# Fitting a nanobody to a mixed surface of grease and charge

A protein surface that mixes aromatic rings with charged side chains makes two demands at once. A binder has to cover the greasy patches while leaving no buried charge without a partner. That was the problem posed by this target, a DUF6265 domain-containing protein from Bacteroidota.

Target sequence: MTKLLITLFILVQIFTACNKSAEKDSDTRSQQTVITFSWLNGQWYMPEKDGTVTEEWKQINDSLMEGKSDFVKGDSVIPFETIRIFRKDTLFYYEAKAASQNNEQPVAFTLTSFSDTGFVAENPQHDFPKRISYTLVNKDSIHAFIDGGPQQPGKKADFYYSRKK

Starting nanobody: DVQLVESGGGLVQPGGSLRLSCAASGDIFIIYEMGWYRQAPGKQRELVATITNSGSTDYADSVKGRFTISRDNAKNTVYLQMNSLRPEDTAVYYCNARRGGKASGGRDYWGQGTLVTVSS

Backbone model:
């Protein structure tokens, strides 16, 4: 009798936790607010052999964050991308525009998952990458990656950023 | 997309000189880091030299002091001046252009290559 009651009590608690997680995920659809990814705001850097990759992120309003990625070598700044994270209807998008005079069309990726610590953005129609992922490792560290999704498992790159003071 | 066409390869005696050119088209040249790579028979492709849009350069140890990379942004062209050539410099030389950014894939673009043979 006592062992059965303990087992039943544990199972009930596990089911309650799972349900709460599911309810939290479904609640994000009802809000007009961009999940701000407040952890992303600020300046980030990743040292490379010949310079430093930087990303700067700002919350612009409830529906928009803007990002900018550059490569810095000495006094030279080489622009890489500008990025927008925005809400349209019930979906969120990661939209990047490469620094280019020709074909300045942005590429949009749909956020397929997100939380307080990260997001995944996908575009199956894009040649490469098809997937972009950001994960907050701790308050001062981000791991991002790009890949070709399940159909291109050998095409991957990782990016490790530190927060700038 | 950027398209790259190398020229200037050929046969040269040890101690000689050769100048490679790489003409770029199809996109904004100035946003690319440009480079030269080489692949000898039976070896992996290796970096020779790179140059940023602002003119900062880097070289493989094996070519420092002998090779000079330069770029002419007005002509959308990158050059490799190769001096004091040695038989071990024999390879197919490839032009490379790299555009950074996660949505662009950090994508490399390559030319078809030009053969350099250093032999008596």
């Amino acid at each position: 009798m006592t062992k059965l009651l303990i087992t039943l009590f544990i199972l009930v608690q596990i089911f309650t936790a799972c349900n709460k997680s599911a309810e939290k995920d479904s609640d994000t659809r009802s809000q007009q607010t961009v999940i701000t990814f407040s952890w992303l705001n600020g300046q980030w850097y990743m040292p490379e052999k010949d310079g430093t990759v930087t990303e700067e992120w700002k919350q612009i309003n409830d529906s928009l964050m803007e990002g900018k990625s550059d490569f810095v070598k000495g006094d030279s700044v080489i622009p890489f991308e500008t990025i927008r994270i925005f809400r349209k209807d019930t979906l969120f998008y990661y939209e990047a525009k490469a620094a280019s005079q020709n074909n300045e069309q942005p590429v949009a990726f749909t956020l397929t998952s997100f939380s307080d610590t990260g997001f995944v953005a996908e575009n199956p129609q894009h040649d490469f990458p098809k997937r972009i992922s950001y994960t907050l490792v701790n308050k001062d560290s981000i791991h991002a990656f790009i890949d070709g999704g399940p159909q291109q498992p050998g095409k991957k790159a990782d990016f490790y950023y530190s927060r700038k003071k | 997309d950027v398209q790259l066409v190398e020229s200037g390869g050929g046969l040269v005696q040890p101690g000689g000189s050769l100048r490679l050119s790489c003409a770029a088209s199809g996109d904004i040249f100035i946003i690319y880091e440009m480079g030269w790579y080489r692949q000898a028979p039976g070896k992996q492709r290796e970096l020779v030299a790179t140059i940023t849009n602002s003119g900062s350069t880097d070289y493989a140890d094996s070519v420092k002091g002998r090779f000079t990379i330069s770029r002419d942004n007005a002509k959308n062209t990158v050059y490799l001046q190769m001096n004091s050539l040695r038989p071990e410099d024999t390879a197919v030389y490839y032009c490379n252009a790299r555009r950074g950014g996660k949505a662009s894939g950090g994508r490399d673009y390559w030319g078809q290559g030009t053969l350099v043979t250093v032999s008596s």

All structures and binding outcomes here came from computation, not experiment. Residues are numbered sequentially along each chain, without an antibody numbering scheme. At each step a script made substitutions in the baseline, the best design so far, and the variant was compared with it.

## The binder's three CDR loops

The starting design had no reliable placement on the target, so its residues had no contacts that could be trusted. Step 1, Ser56Asn, swapped a hydroxyl in CDR2 for an amide. Predicted affinity was about the same, and the placement remained uncertain.

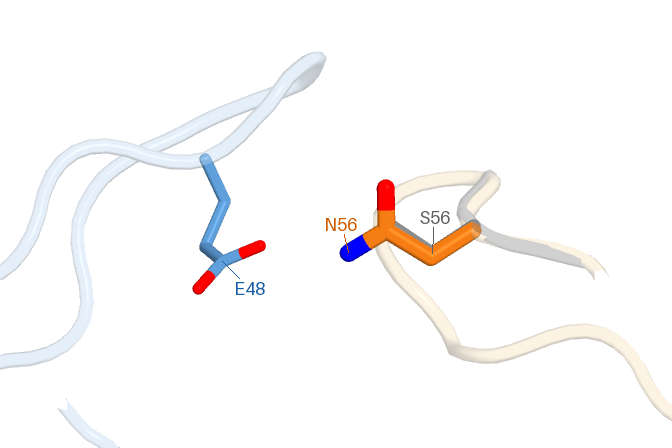
Ser56Asn near target Glu48, with the old binder overlaid on the new pose and, as in all close-ups, the old side chain gray, the new one orange and target residues blue. Only one of the repeated predictions is pictured each time, with dashes for its possible hydrogen bonds; the description keeps to bonds found in a majority of the models.

Step 2 combined Gly101Ser and Ser104Pro in CDR3. The variant was predicted to bind worse, again without a dependable pose. Both substitutions restrict the backbone, which may have hindered the loop, but neither could be blamed individually.

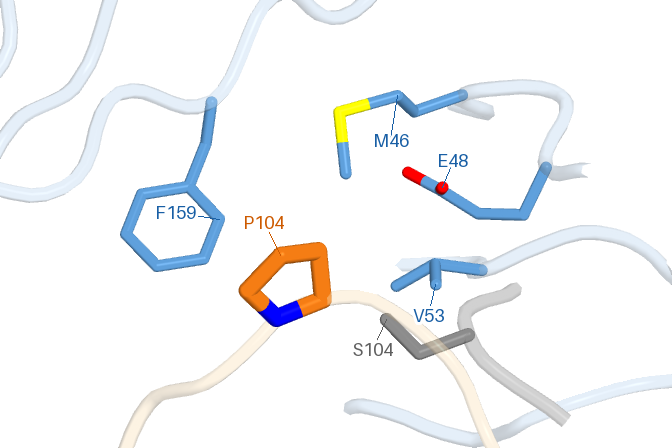
Ser104Pro with target Met46, Glu48, Val53 and Phe159, the old binder overlaid on the new pose.

Step 3 put threonines into CDR1 and CDR3 through Ile28Thr and Ala103Thr. Predicted binding hardly moved, and no clear interface emerged.

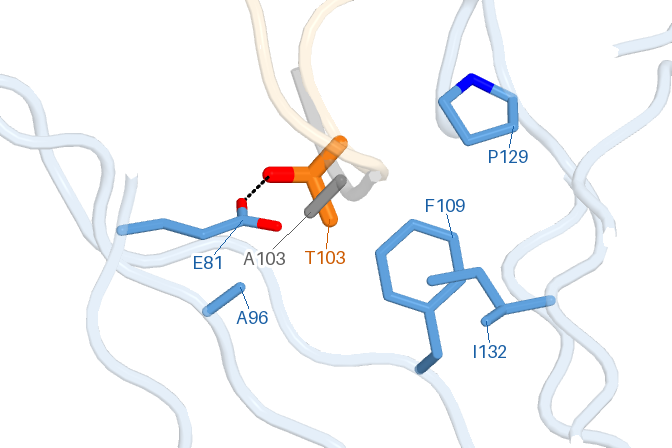
Ala103Thr with target Glu81, Ala96, Phe109, Pro129 and Ile132.

In step 4, Arg107Lys exchanged one positive CDR3 side chain for another. This conservative swap left predicted affinity roughly level and the pose unresolved.

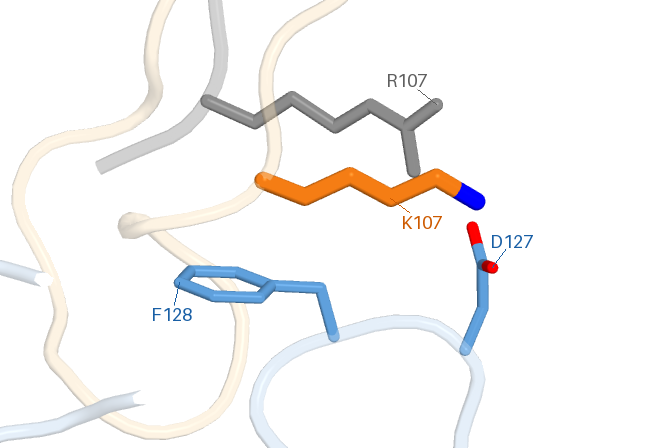
Arg107Lys with target Asp127 and Phe128.

Step 5, Asp58Glu, lengthened an acid in CDR2 by one carbon. The variant was predicted to bind much like the baseline and was just as hard to place.

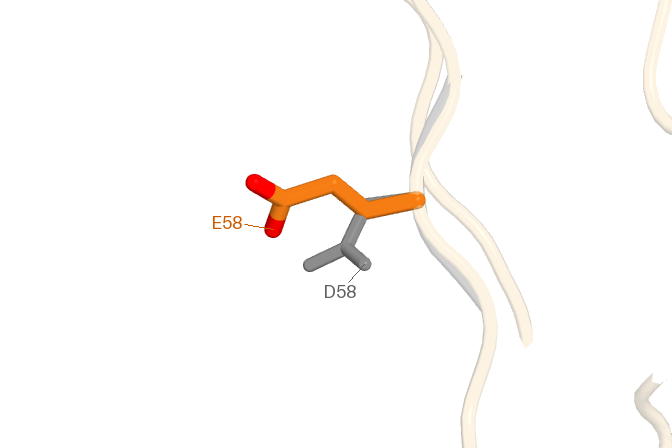
Asp58Glu, with the old binder overlaid on the new pose and no target residue near enough to draw.

Step 6 paired Asp27Asn, which removed a CDR1 charge, with Thr50Asn in CDR2. Predicted affinity was essentially unchanged, with still no trustworthy contacts.

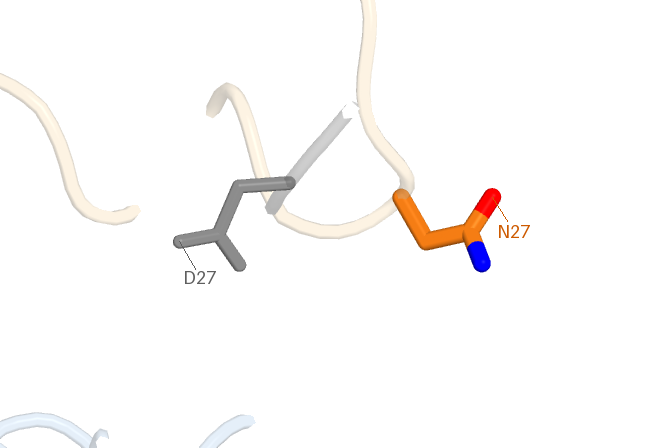
Asp27Asn, with the old binder overlaid on the new pose and no target residue within drawing range.

Step 7 tried Ile28Thr again, now with Arg107Met, which took a positive charge out of CDR3. This made little difference to predicted binding and did not settle the pose. The starting design remained the baseline.

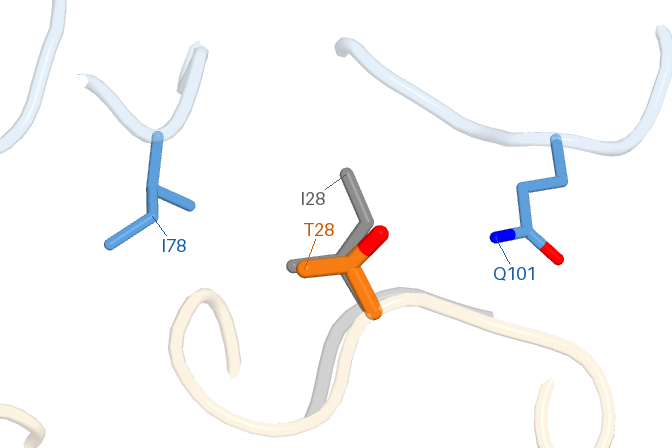
Ile28Thr with target Ile78 and Gln101, the old binder overlaid on the new pose.

Step 8, Thr52Gln, replaced a short, branched CDR2 residue, likewise without known contacts, with a longer amide. It was predicted to improve binding. The nanobody now had a credible pose, in which Gln52 rested against target Ile78. The extra reach plausibly gave CDR2 a foothold on that strand, and this variant became the baseline.

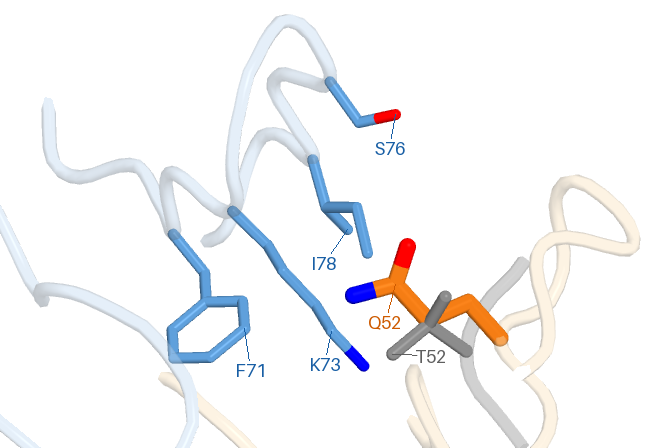
Thr52Gln with target Phe71, Lys73, Ser76 and Ile78.

## CDR3 and the strand around target Glu81

Step 9 was Ser104Asp. In the baseline, Ser104 hydrogen-bonded to target Glu81, through both a backbone and a side-chain interaction. Predicted affinity was lower with aspartate. Asp104 lost those bonds and only grazed target Ala98, Phe128 and Pro129. The pose shifted, taking binder Tyr32 off target Ile78 and binder Lys102 off target Ala144. Repulsion between the new acid and Glu81 was a likely cause.

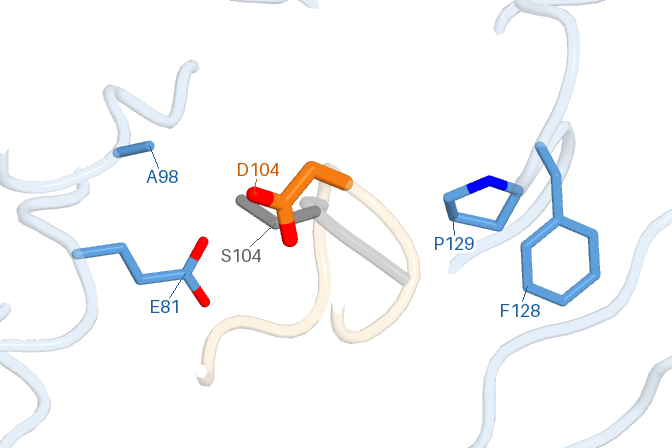
Ser104Asp with target Glu81, Ala98, Phe128 and Pro129.

Step 10 combined Gly100Trp, at a glycine that just brushed target Phe80, with Ser104Met, at the serine bonded to Glu81. The pair was predicted to bind about as well as the baseline and was not kept. Trp100 lay against target Met46, Glu48, Phe80 and Phe159. Met104 preserved the backbone bond to Glu81 and packed against it and target Ala98 and Val107. As the pose moved, binder Phe29 and Ile30 gained packing while Tyr32 and Lys102 lost some, so gains and losses may have cancelled.

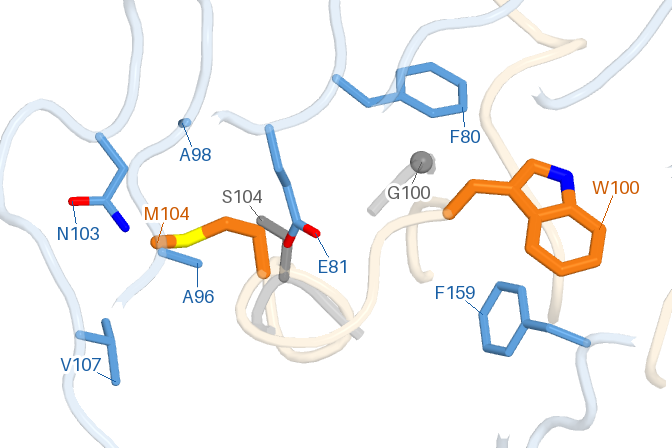
Ser104Met and Gly100Trp with target Phe80, Glu81, Ala98, Val107 and Phe159.

## The region around target Asp50

Step 11 made Gln52Thr and Arg98Asn together. Gln52 had leaned on target Ile78, and Arg98, in CDR3, had formed a salt bridge with target Asp50. The combination was predicted to impair binding, and the pose became uncertain again. Restoring Thr52 could have been enough to cause that, given the starting design, so the value of the Arg98 bridge stayed unknown.

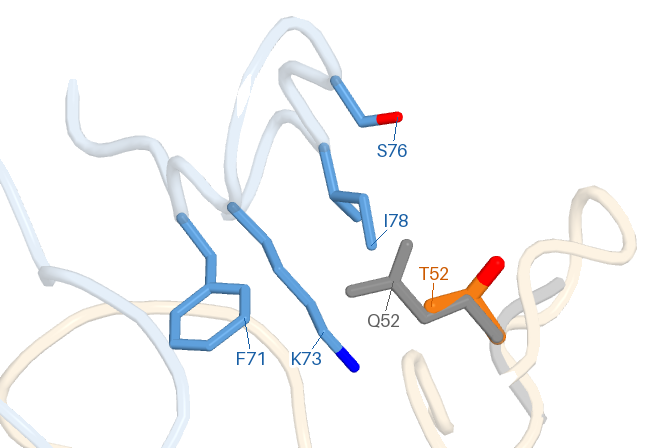
Gln52Thr with target Phe71, Lys73, Ser76 and Ile78, the variant overlaid on the earlier design's pose.

Step 12 changed CDR1 with Phe29Arg and Glu33Arg. Phe29 had made only glancing contact with target Ser100, Asn102 and Glu104. Glu33 had a salt bridge to target Lys73 but sat close to the similarly charged Asp50. The variant was predicted to bind far better and became the baseline.

Arg29 packed against target Glu104 and formed a salt bridge with it, while Arg33 bridged target Glu48 and Asp50. Binder Ile30 also settled onto target Phe80 and Ala98, and binder Tyr32 gained a hydrogen bond to Glu48. Better charge matching probably drove the gain, although the share due to each arginine could not be separated.

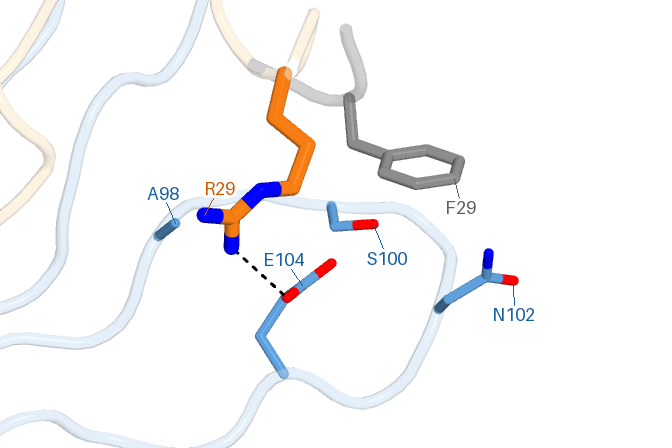
Phe29Arg with target Ala98, Ser100, Asn102 and Glu104.

Step 13, Arg33Gly, removed the side chain that paired with Glu48 and Asp50. Predicted affinity was lower. Gly33 made no lasting contact, and binder Gln52 lost a hydrogen bond to Asp50. Binder Thr50 bonded to that acid instead, and binder Asp58 bridged target Lys73 but also came near Asp50's negative charge. These replacements apparently could not make up for the arginine, which stayed in the baseline.

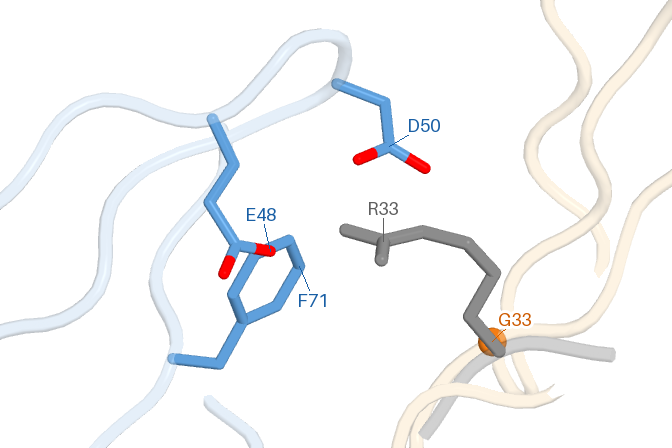
Arg33Gly with target Glu48, Asp50 and Phe71.

## The strand from target Ser76 to Glu81

Step 14 was Gly101Met, at a CDR3 glycine that lightly touched target Phe80, Glu81 and Phe159. The variant was predicted to bind far worse, and it could no longer be placed reliably. The loop may have needed glycine's small size or backbone freedom here. Step 2, which included Gly101Ser, fitted that reading without proving it.

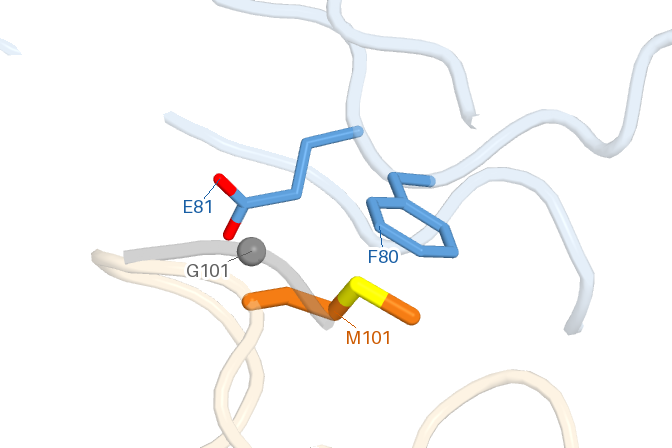
Gly101Met with target Phe80 and Glu81.

Step 15 paired Ser54Gln with Ser56Phe in CDR2. Ser54 had scarcely reached target Ser76, and Ser56 had hydrogen-bonded to target Lys73. Predicted affinity was higher, and both substitutions were kept. Gln54 hydrogen-bonded to Ser76 and packed against target Ile78, while Phe56 lay against Lys73. The larger side chains probably covered this surface more fully, though neither was tested alone.

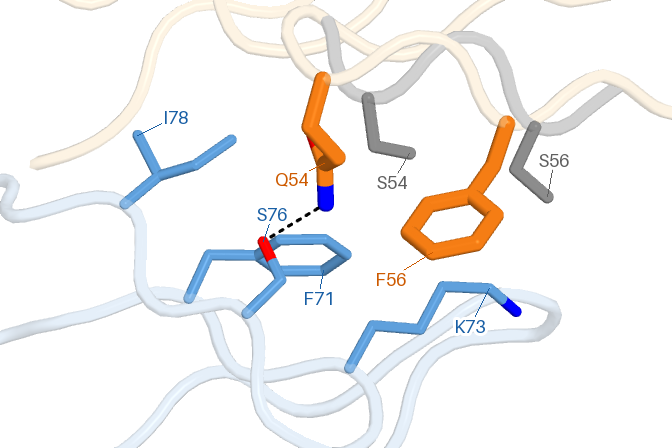
Ser54Gln and Ser56Phe with target Phe71, Lys73, Ser76 and Ile78.

## The whole interface

The best design carried Phe29Arg, Glu33Arg, Thr52Gln, Ser54Gln and Ser56Phe. It had a confidently modelled interface and was predicted to bind far better than the starting nanobody.

Final nanobody: DVQLVESGGGLVQPGGSLRLSCAASGDIRIIYRMGWYRQAPGKQRELVATIQNQGFTDYADSVKGRFTISRDNAKNTVYLQMNSLRPEDTAVYYCNARRGGKASGGRDYWGQGTLVTVSS

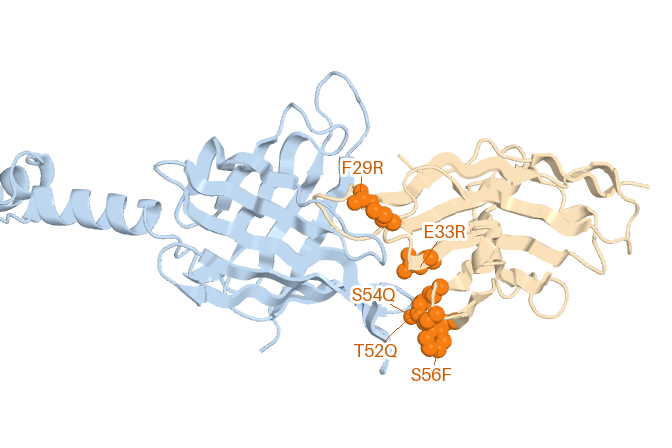
The final complex, with the target pale blue, the binder pale orange and the side chains that differ from the start as orange spheres.

## What this target wants

The predictions favored positive charge in CDR1: Arg33 against target Glu48 and Asp50 and, less certainly, Arg29 against target Glu104. Between them, binder Ile30 and Tyr32 supplied hydrophobic cover for target Phe80, with Tyr32 also reaching Phe71 and Ile78.

In CDR2 they favored long, neutral amides. Gln52 ended up bonded to target Asp50 and packed against Phe71, while Gln54 reached Ser76 and Ile78. An aromatic ring at binder position 56 accompanied them, against target Lys73.

CDR3 kept its original sequence. Binder residues 102 to 104 made backbone hydrogen bonds with target Glu81, and Ala103 rested on target Phe109. Lys102, though never varied, looked like an anchor: it bridged target Glu55, hydrogen-bonded to Tyr134 and Tyr161, and packed among Ala144, Ile146 and Phe159.

The predictions argued against bulk at binder position 101, an acid at 104, a return to threonine at 52 and loss of the arginine at 33. Extra hydrophobic contact that displaced existing packing brought no predicted gain.